Scientist: The target is pyruvate kinase from Arenibacter, possibly just one domain: MEDLKVGDKLYNVSQNGFGDFYRYSFSEVVRLTKTLAILDNGVRLRNKPVKSLINYEIGYALATNRWVYWHMVSNEILRRAEKENEVIAIHDWFGDRSFNFLEKTMIYNLFKEKGIL

The starting nanobody, numbered sequentially along its chain, is: EVQLVESGGGLVQPGGSLTLSCAASGSTISGYSMAWYRQAPGKKRELVAGIASDGDTAYADSVKGRFTISRDNAKNSVYLQMNSLRAEDTAVYYCAVGSRILNVFSHWGQGTLVTVSS

Folding the sequences together gives this model.
Amino acid sequence: MEDLKVGDKLYNVSQNGFGDFYRYSFSEVVRLTKTLAILDNGVRLRNKPVKSLINYEIGYALATNRWVYWHMVSNEILRRAEKENEVIAIHDWFGDRSFNFLEKTMIYNLFKEKGIL
Amino acid sequence: EVQLVESGGGLVQPGGSLTLSCAASGSTISGYSMAWYRQAPGKKRELVAGIASDGDTAYADSVKGRFTISRDNAKNSVYLQMNSLRAEDTAVYYCAVGSRILNVFSHWGQGTLVTVSS
Repeated sequence: MEDLKVGDKLYNVSQNGFGDFYRYSFSEVVRLTKTLAILDNGVRLRNKPVKSLINYEIGYALATNRWVYWHMVSNEILRRAEKENEVIAIHDWFGDRSFNFLEKTMIYNLFKEKGIL
Repeated sequence: EVQLVESGGGLVQPGGSLTLSCAASGSTISGYSMAWYRQAPGKKRELVAGIASDGDTAYADSVKGRFTISRDNAKNSVYLQMNSLRAEDTAVYYCAVGSRILNVFSHWGQGTLVTVSS
């Protein structure tokens, strides 16, 4: 695994809540410094491939946090990200809104009908 | 599936010490990274300390020199020694285990409350 160069495409997986859903973020290197790679989303990585402290895959740690890593994009990761998009959209829709009494009643009645409650 | 149970939280005065414990069951934690996170009211959950399977550790800047993470694989447990506690350390503390597949901490305990107050 080599140092990053401009144009390299990377991803990061983060979690919502207590691991219910995993968000895939994608970015690419737009600038290098002596020790850092700067991504188009403003993320700064140490430009030295290291084994992740979490899953032991080779990646690039955040400049300020050795427990957060970005990794080179692969077709398998792109496929996983597409599968997660539907789950994430549902989660975000619920998390970003308030429900009025009618909406709460409809949700409750559906869950009761399905035996979830 | 692994289950994590934290204990050792409580009320302590500023400058005091506490030791948090995280007991794992259902699976061994050997070979996995472990971490302590905390969440204060109205704030995002933040990493406090992590310990890799080989014993390598890392800490948030706000706790370096005051907190020590350790693991005992034979007891399937992880510990957080917290010294020189401050009011800003008040939070619910969570134990977490790393995924070998994803680069995230994937399983979490219920949390234990630490309150630092006069």

Colleague: Every structure and outcome here is a prediction, with no experimental measurement behind it.

Scientist: Suppose Leu102→Thr is present in the binder's CDR3, where leucine rests on target Tyr22. Is it a poorer binder?

Colleague: No, it is predicted to be about as good. Threonine still meets Tyr22, so a smaller side chain seems sufficient. The starting design remains our template.

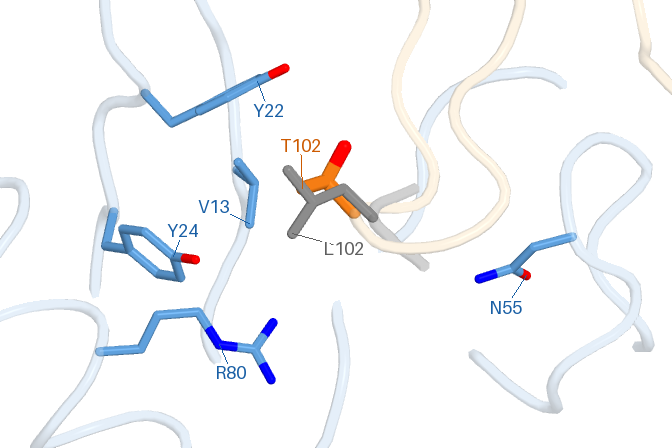
Leu102→Thr near target Tyr22, with the old side chain gray, the new one orange and target residues blue. The close-ups each come from a single predicted structure, whose polar contacts are dashed; only those that persist from model to model count as bonds in the text.

Scientist: Binder Phe105 lies against target Ile54 and Trp67. How does Phe105→His affect recognition?

Colleague: Predicted recognition looks essentially the same, so the template stays. Histidine keeps both contacts, probably because it too offers a flat ring.

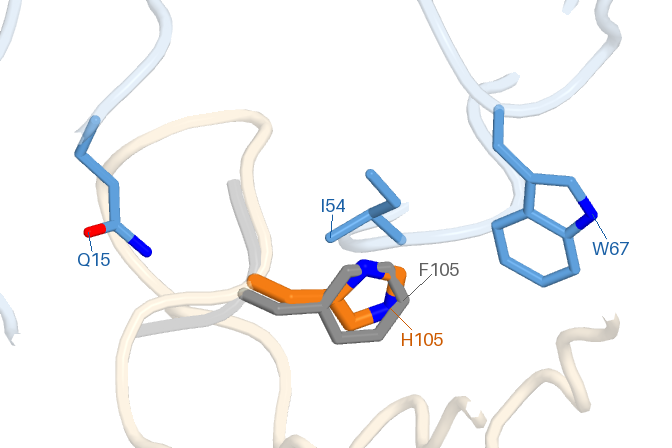
Phe105→His beside target Ile54 and Trp67.

Scientist: Binder Val104 touches target Val13 and Tyr22. After Val104→Tyr, how well does it bind?

Colleague: Less well, the prediction says. No reliable bound arrangement emerges, but tyrosine's rigid ring may be too bulky against these target strands.

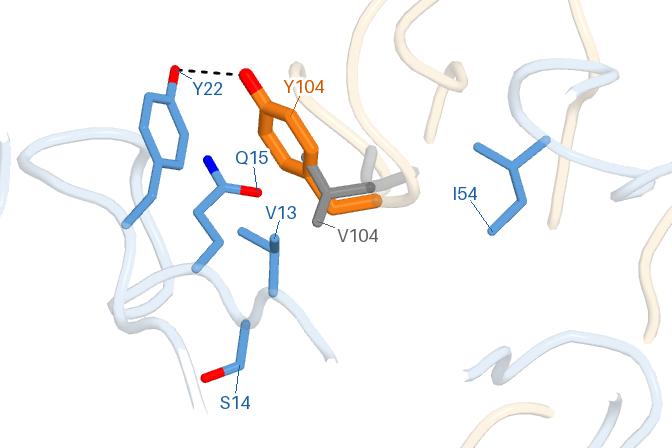
Val104→Tyr beside target Val13 and Tyr22.

Scientist: Could Gly98→Met, where CDR3 just grazes target Ile54, weaken the interaction?

Colleague: Yes, the predicted loss is large, and the binder has no convincing placement. Glycine may be needed for its tiny size or its backbone freedom.

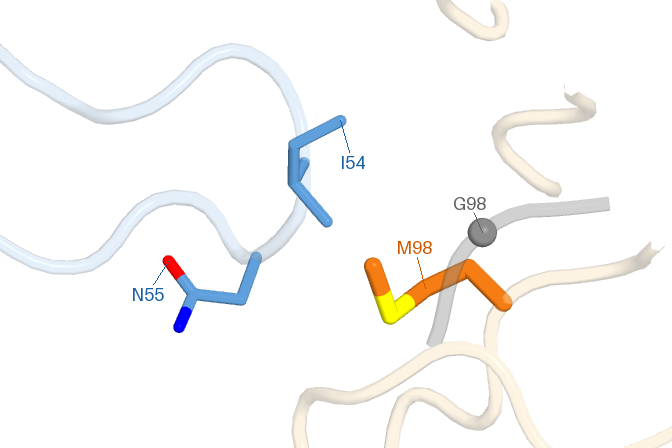
Gly98→Met near target Ile54 and Asn55.

Scientist: Binder Ile101 hydrogen-bonds through its backbone to target Asn55, while Phe105 contacts target Ile54 and Trp67. Tighter or looser after Ile101→Gln + Phe105→Ser?

Colleague: Much looser in the prediction, with no dependable structure to inspect. This step alone cannot divide the blame between the changes.

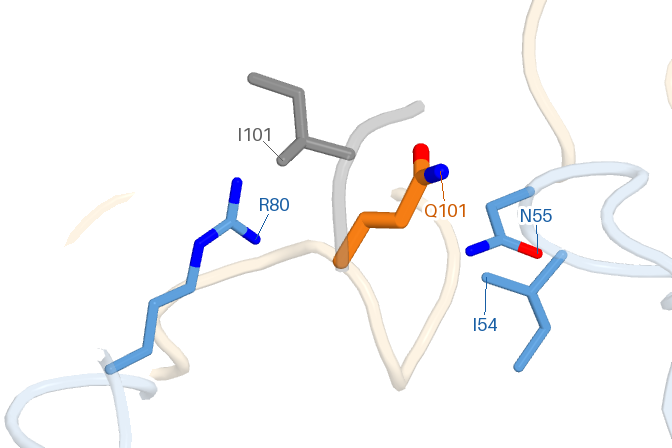
Ile101→Gln near target Asn55, with the variant laid onto the template's pose.

Scientist: Suppose Phe105→Leu replaces that ring against target Ile54 and Trp67. Does the binder become poorer?

Colleague: Yes, it is predicted to be poorer, and its placement is uncertain. Since histidine is tolerated, ring shape seems to matter more than hydrophobicity alone.

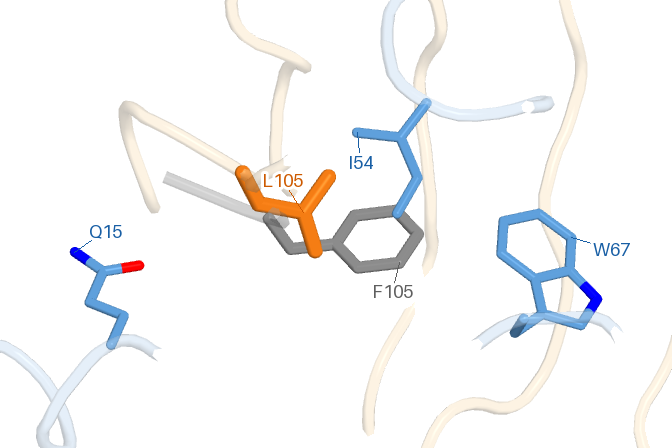
Phe105→Leu beside target Ile54 and Trp67.

Scientist: Can you help me understand what Phe105→Ser alone does to recognition of that same patch?

Colleague: Predicted recognition suffers greatly, leaving no trustworthy complex. Serine is probably too small and polar to cover target Ile54 and Trp67. This change could account for the earlier pair's loss, though the effect of Ile101→Gln stays unknown.

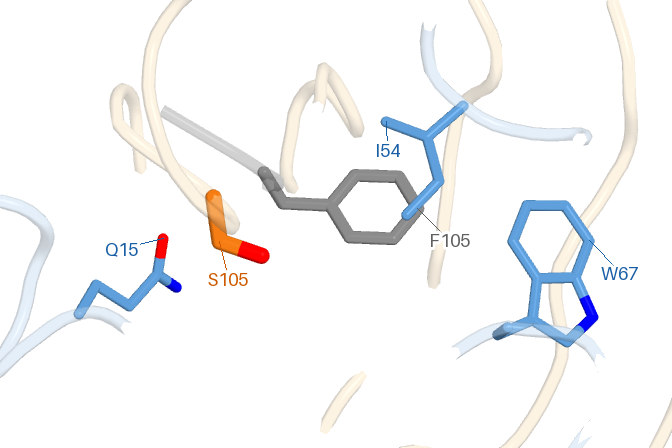
Phe105→Ser near target Ile54 and Trp67, overlaid on the template's pose.

Scientist: In CDR1, Ser33 touches target Ile54 and hydrogen-bonds to target Tyr56 and the Leu53 backbone. How well does the binder do after Ser33→Trp?

Colleague: It is expected to bind less well. Its position is unresolved, but tryptophan plausibly crowds the target loop that serine fits against.

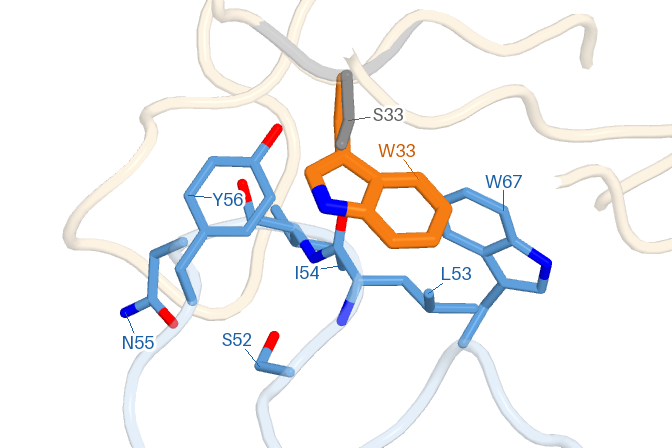
Ser33→Trp near target Leu53, Ile54 and Tyr56, overlaid on the template's pose.

Scientist: Ser53 in CDR2 hydrogen-bonds to target Tyr56 through both backbone and side chain. Could Ser53→Asp weaken the interaction?

Colleague: Unlikely; predicted binding stays similar. Only the backbone bond survives, suggesting the side-chain bond adds little. The template is still the starting design.

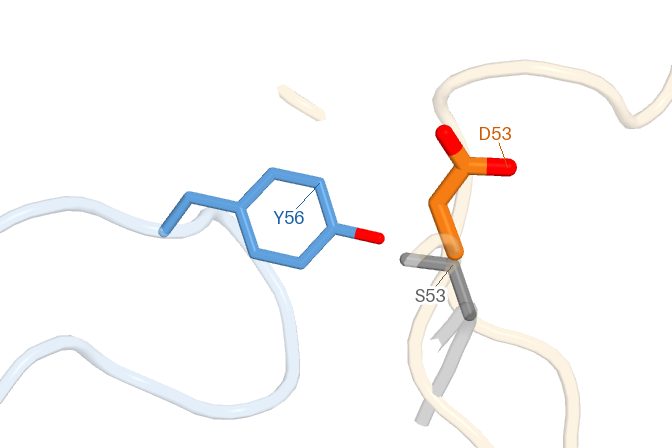
Ser53→Asp beside target Tyr56.

Scientist: Back at binder Ser33, with its contacts to target Leu53, Ile54 and Tyr56: tighter or looser after Ser33→Ala?

Colleague: Tighter, as modelled, and this becomes the template. Alanine gives up both hydrogen bonds but stays against Ile54. Elsewhere, some contacts with target Asn55 and Tyr56 go, while binder Ser106 gains a backbone bond to target Gln15. A small nonpolar group may suit Ile54 better than a hydroxyl, which must shed water to be buried.

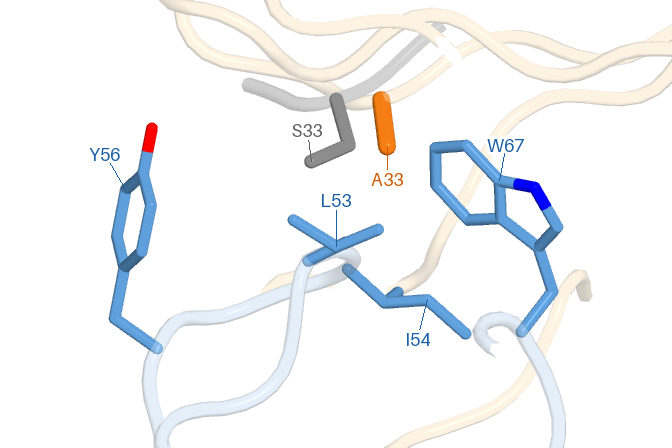
Ser33→Ala beside target Leu53, Ile54 and Tyr56.

Scientist: Asn103 in CDR3 hydrogen-bonds to target Ser52 and His71 and nestles against Asn55, Tyr69 and His71. Suppose Asn103→Phe is present. Is the binder poorer?

Colleague: Yes, far poorer by prediction, with no credible docked structure. Phenylalanine is larger and cannot make those hydrogen bonds, and either could explain it.

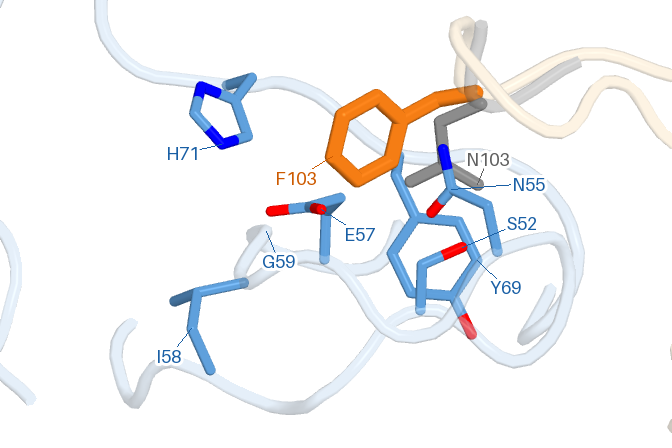
Asn103→Phe among target Ser52, Asn55, Tyr69 and His71.

Scientist: Binder Leu102 touches target Tyr22 and makes a backbone bond to Asn55; binder Val104 meets target Val13, Ser14 and Tyr22. I wonder how Leu102→His + Val104→Gln affects recognition.

Colleague: Computed recognition is essentially unchanged, so neither is kept. Histidine touches target Val13 and Tyr22 without the Asn55 bond. Glutamine retains valine's contacts and bonds to the target's Gln15 backbone. This patch apparently accepts some polarity, though the two effects could offset each other.

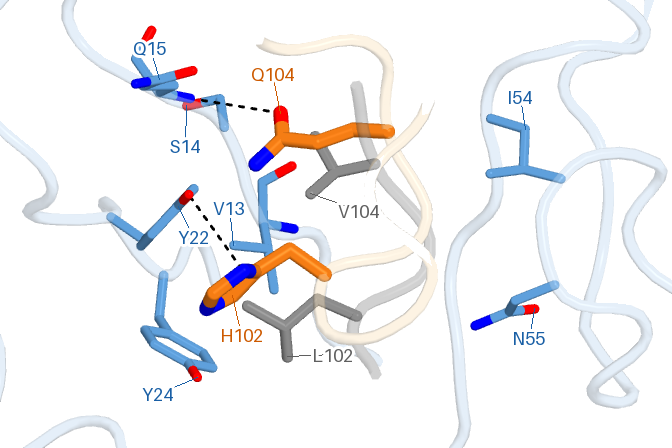
Leu102→His + Val104→Gln near target Val13, Gln15 and Tyr22.

Scientist: Arg100 in the template's CDR3 only brushes target Asn55. After Arg100→Leu, how well does it bind?

Colleague: Better, according to the prediction, so Leu100 joins the template. It settles against Asn55 and hydrogen-bonds to it through its backbone, although the salt bridge from binder Asp56 to target Arg66 disappears. Leucine may fit this loop more easily than a long, charged side chain.

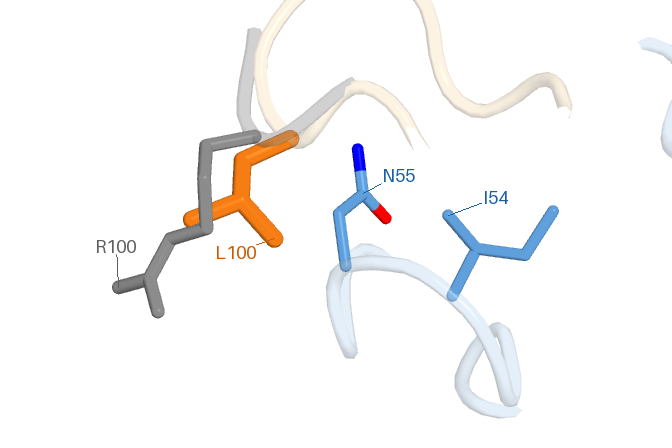
Arg100→Leu beside target Ile54 and Asn55.

Scientist: Binder Asn103 still bonds to target Ser52 and His71 and touches Asn55. Could Asn103→Trp weaken the interaction?

Colleague: Yes, it is predicted to weaken it greatly. Tryptophan reaches target Tyr11, Val13, Asn55, Glu57 and His71, but both hydrogen bonds vanish. As with phenylalanine, aromatic bulk seems no substitute for a compact polar fit.

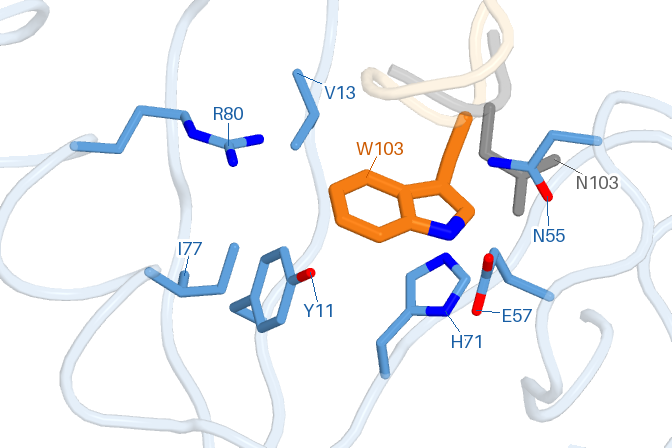
Asn103→Trp among target Tyr11, Val13, Asn55, Glu57 and His71.

Scientist: Ala58 in CDR2 lies on target Arg66 and Trp67, with a backbone bond to the latter, and binder Val104 now touches just target Val13. Tighter or looser after Ala58→Asp + Val104→Leu?

Colleague: Tighter by prediction, and both enter the template. Asp58 keeps both neighbours but loses the bond, while Leu104 spans target Val13, Ser14 and Tyr22. Leucine may fill the space without tyrosine's rigid bulk, and aspartate may suit Arg66's positive charge, though no salt bridge appears. Neither change can be credited alone.

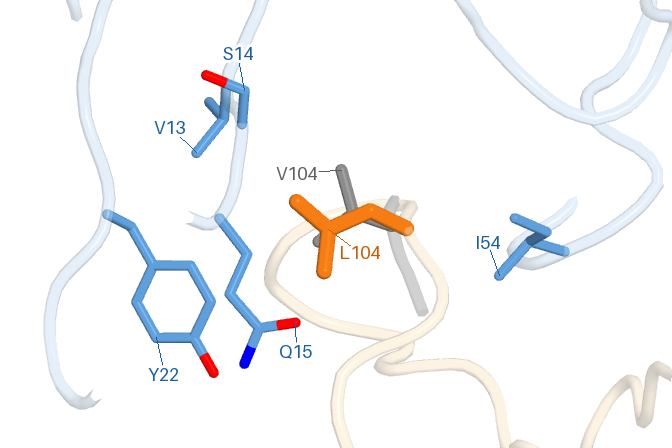
Val104→Leu beside target Val13, Ser14 and Tyr22.

Scientist: Binder Thr57 skims target Trp67, and binder Ser106 makes its backbone bond to target Gln15. Suppose Thr57→Arg + Ser106→Arg is present. Is the binder poorer?

Colleague: Yes, poorer as computed. Arg57 hardly reaches target Arg66, and Arg106 bonds to target Tyr22 instead of Gln15. Charge repulsion near Arg66 or the lost bond might be responsible, but the pair leaves that open.

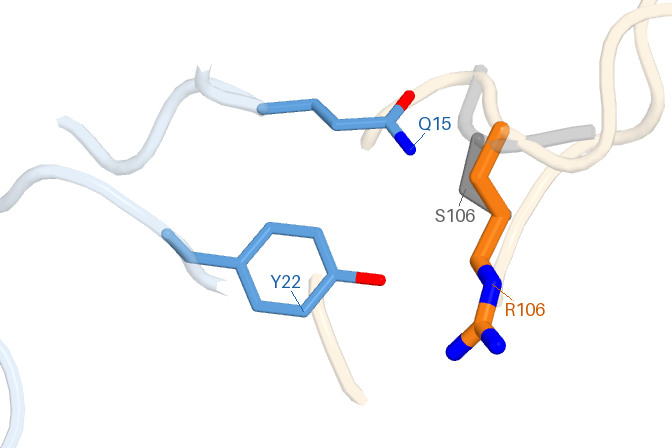
Ser106→Arg near target Gln15 and Tyr22.

Scientist: Binder Gly98 still makes only glancing contact with target Ile54. What does Gly98→Glu do to recognition?

Colleague: Predicted recognition suffers severely, and no clear binding mode remains. With methionine also disfavored, the trouble is probably space or backbone shape more than charge.

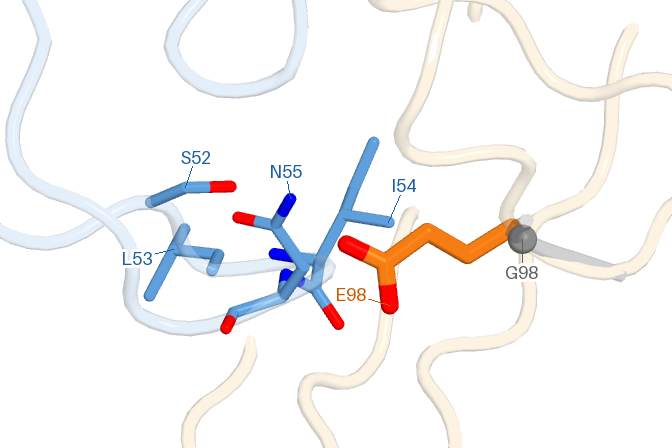
Gly98→Glu near target Ile54 and Asn55, overlaid on the template's pose.

Scientist: Gly50 in CDR2 is only just in reach of target Trp67. After Gly50→Ala, how well does the binder hold?

Colleague: Less well, in the model. Alanine contacts Trp67, but binder Leu47 loses that ring, and binder Ala52 and Asp58 lose their packing against target Leu53 and Arg66. Despite some new contacts elsewhere, the added methyl may nudge this face out of its fit.

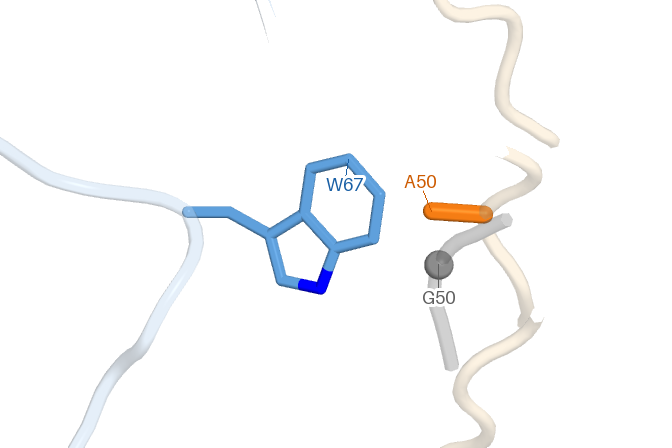
Gly50→Ala beside target Trp67.

Scientist: Binder Leu104 covers target Val13, Ser14 and Tyr22, and Phe105 sits against target Ile54 and Trp67. Could Leu104→Ile + Phe105→Trp weaken the interaction?

Colleague: Yes, the expected weakening is large. Isoleucine loses Ser14, while tryptophan keeps phenylalanine's partners and adds a backbone bond to target Gln15. Binder Leu100 trades target Asn55 for Tyr56. The different branching, the larger ring or both may displace CDR3.

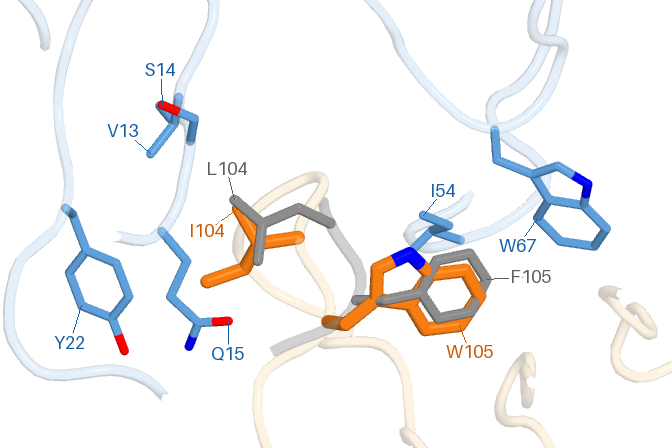
Leu104→Ile + Phe105→Trp near target Val13, Tyr22, Ile54 and Trp67.

Scientist: Which design comes out best overall?

Colleague: The one carrying Ser33→Ala + Ala58→Asp + Arg100→Leu + Val104→Leu. It is predicted to bind far better than the start, with moderate confidence in its interface: EVQLVESGGGLVQPGGSLTLSCAASGSTISGYAMAWYRQAPGKKRELVAGIASDGDTDYADSVKGRFTISRDNAKNSVYLQMNSLRAEDTAVYYCAVGSLILNLFSHWGQGTLVTVSS

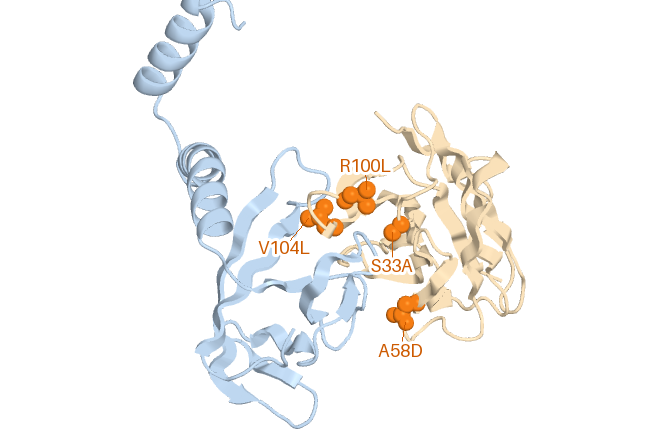
The final complex, with the target pale blue, the binder pale orange and side chains that differ from the start as orange spheres.

Scientist: What does this target want from a binder?

Colleague: The predictions favor a CDR3 with compact, polar Asn103 bonding to target Ser52 and His71, and a modest flat ring, phenylalanine or histidine, at 105 against target Ile54 and Trp67. They favor leucine at 100 against target Asn55 and, as a pair, Leu104 on target Val13 and Tyr22 with Asp58 beside target Arg66. Framework residues Arg45, Tyr94 and Trp108 meet target Phe18, though no step tests them.

Small residues are preferred at several binder positions: alanine at 33, and glycine at 50 and 98. Positions 53 and 102 look more forgiving. The predictions argue against bulk at those small positions, large aromatics at 103 or 104, losing the ring at 105, and paired arginines at 57 and 106.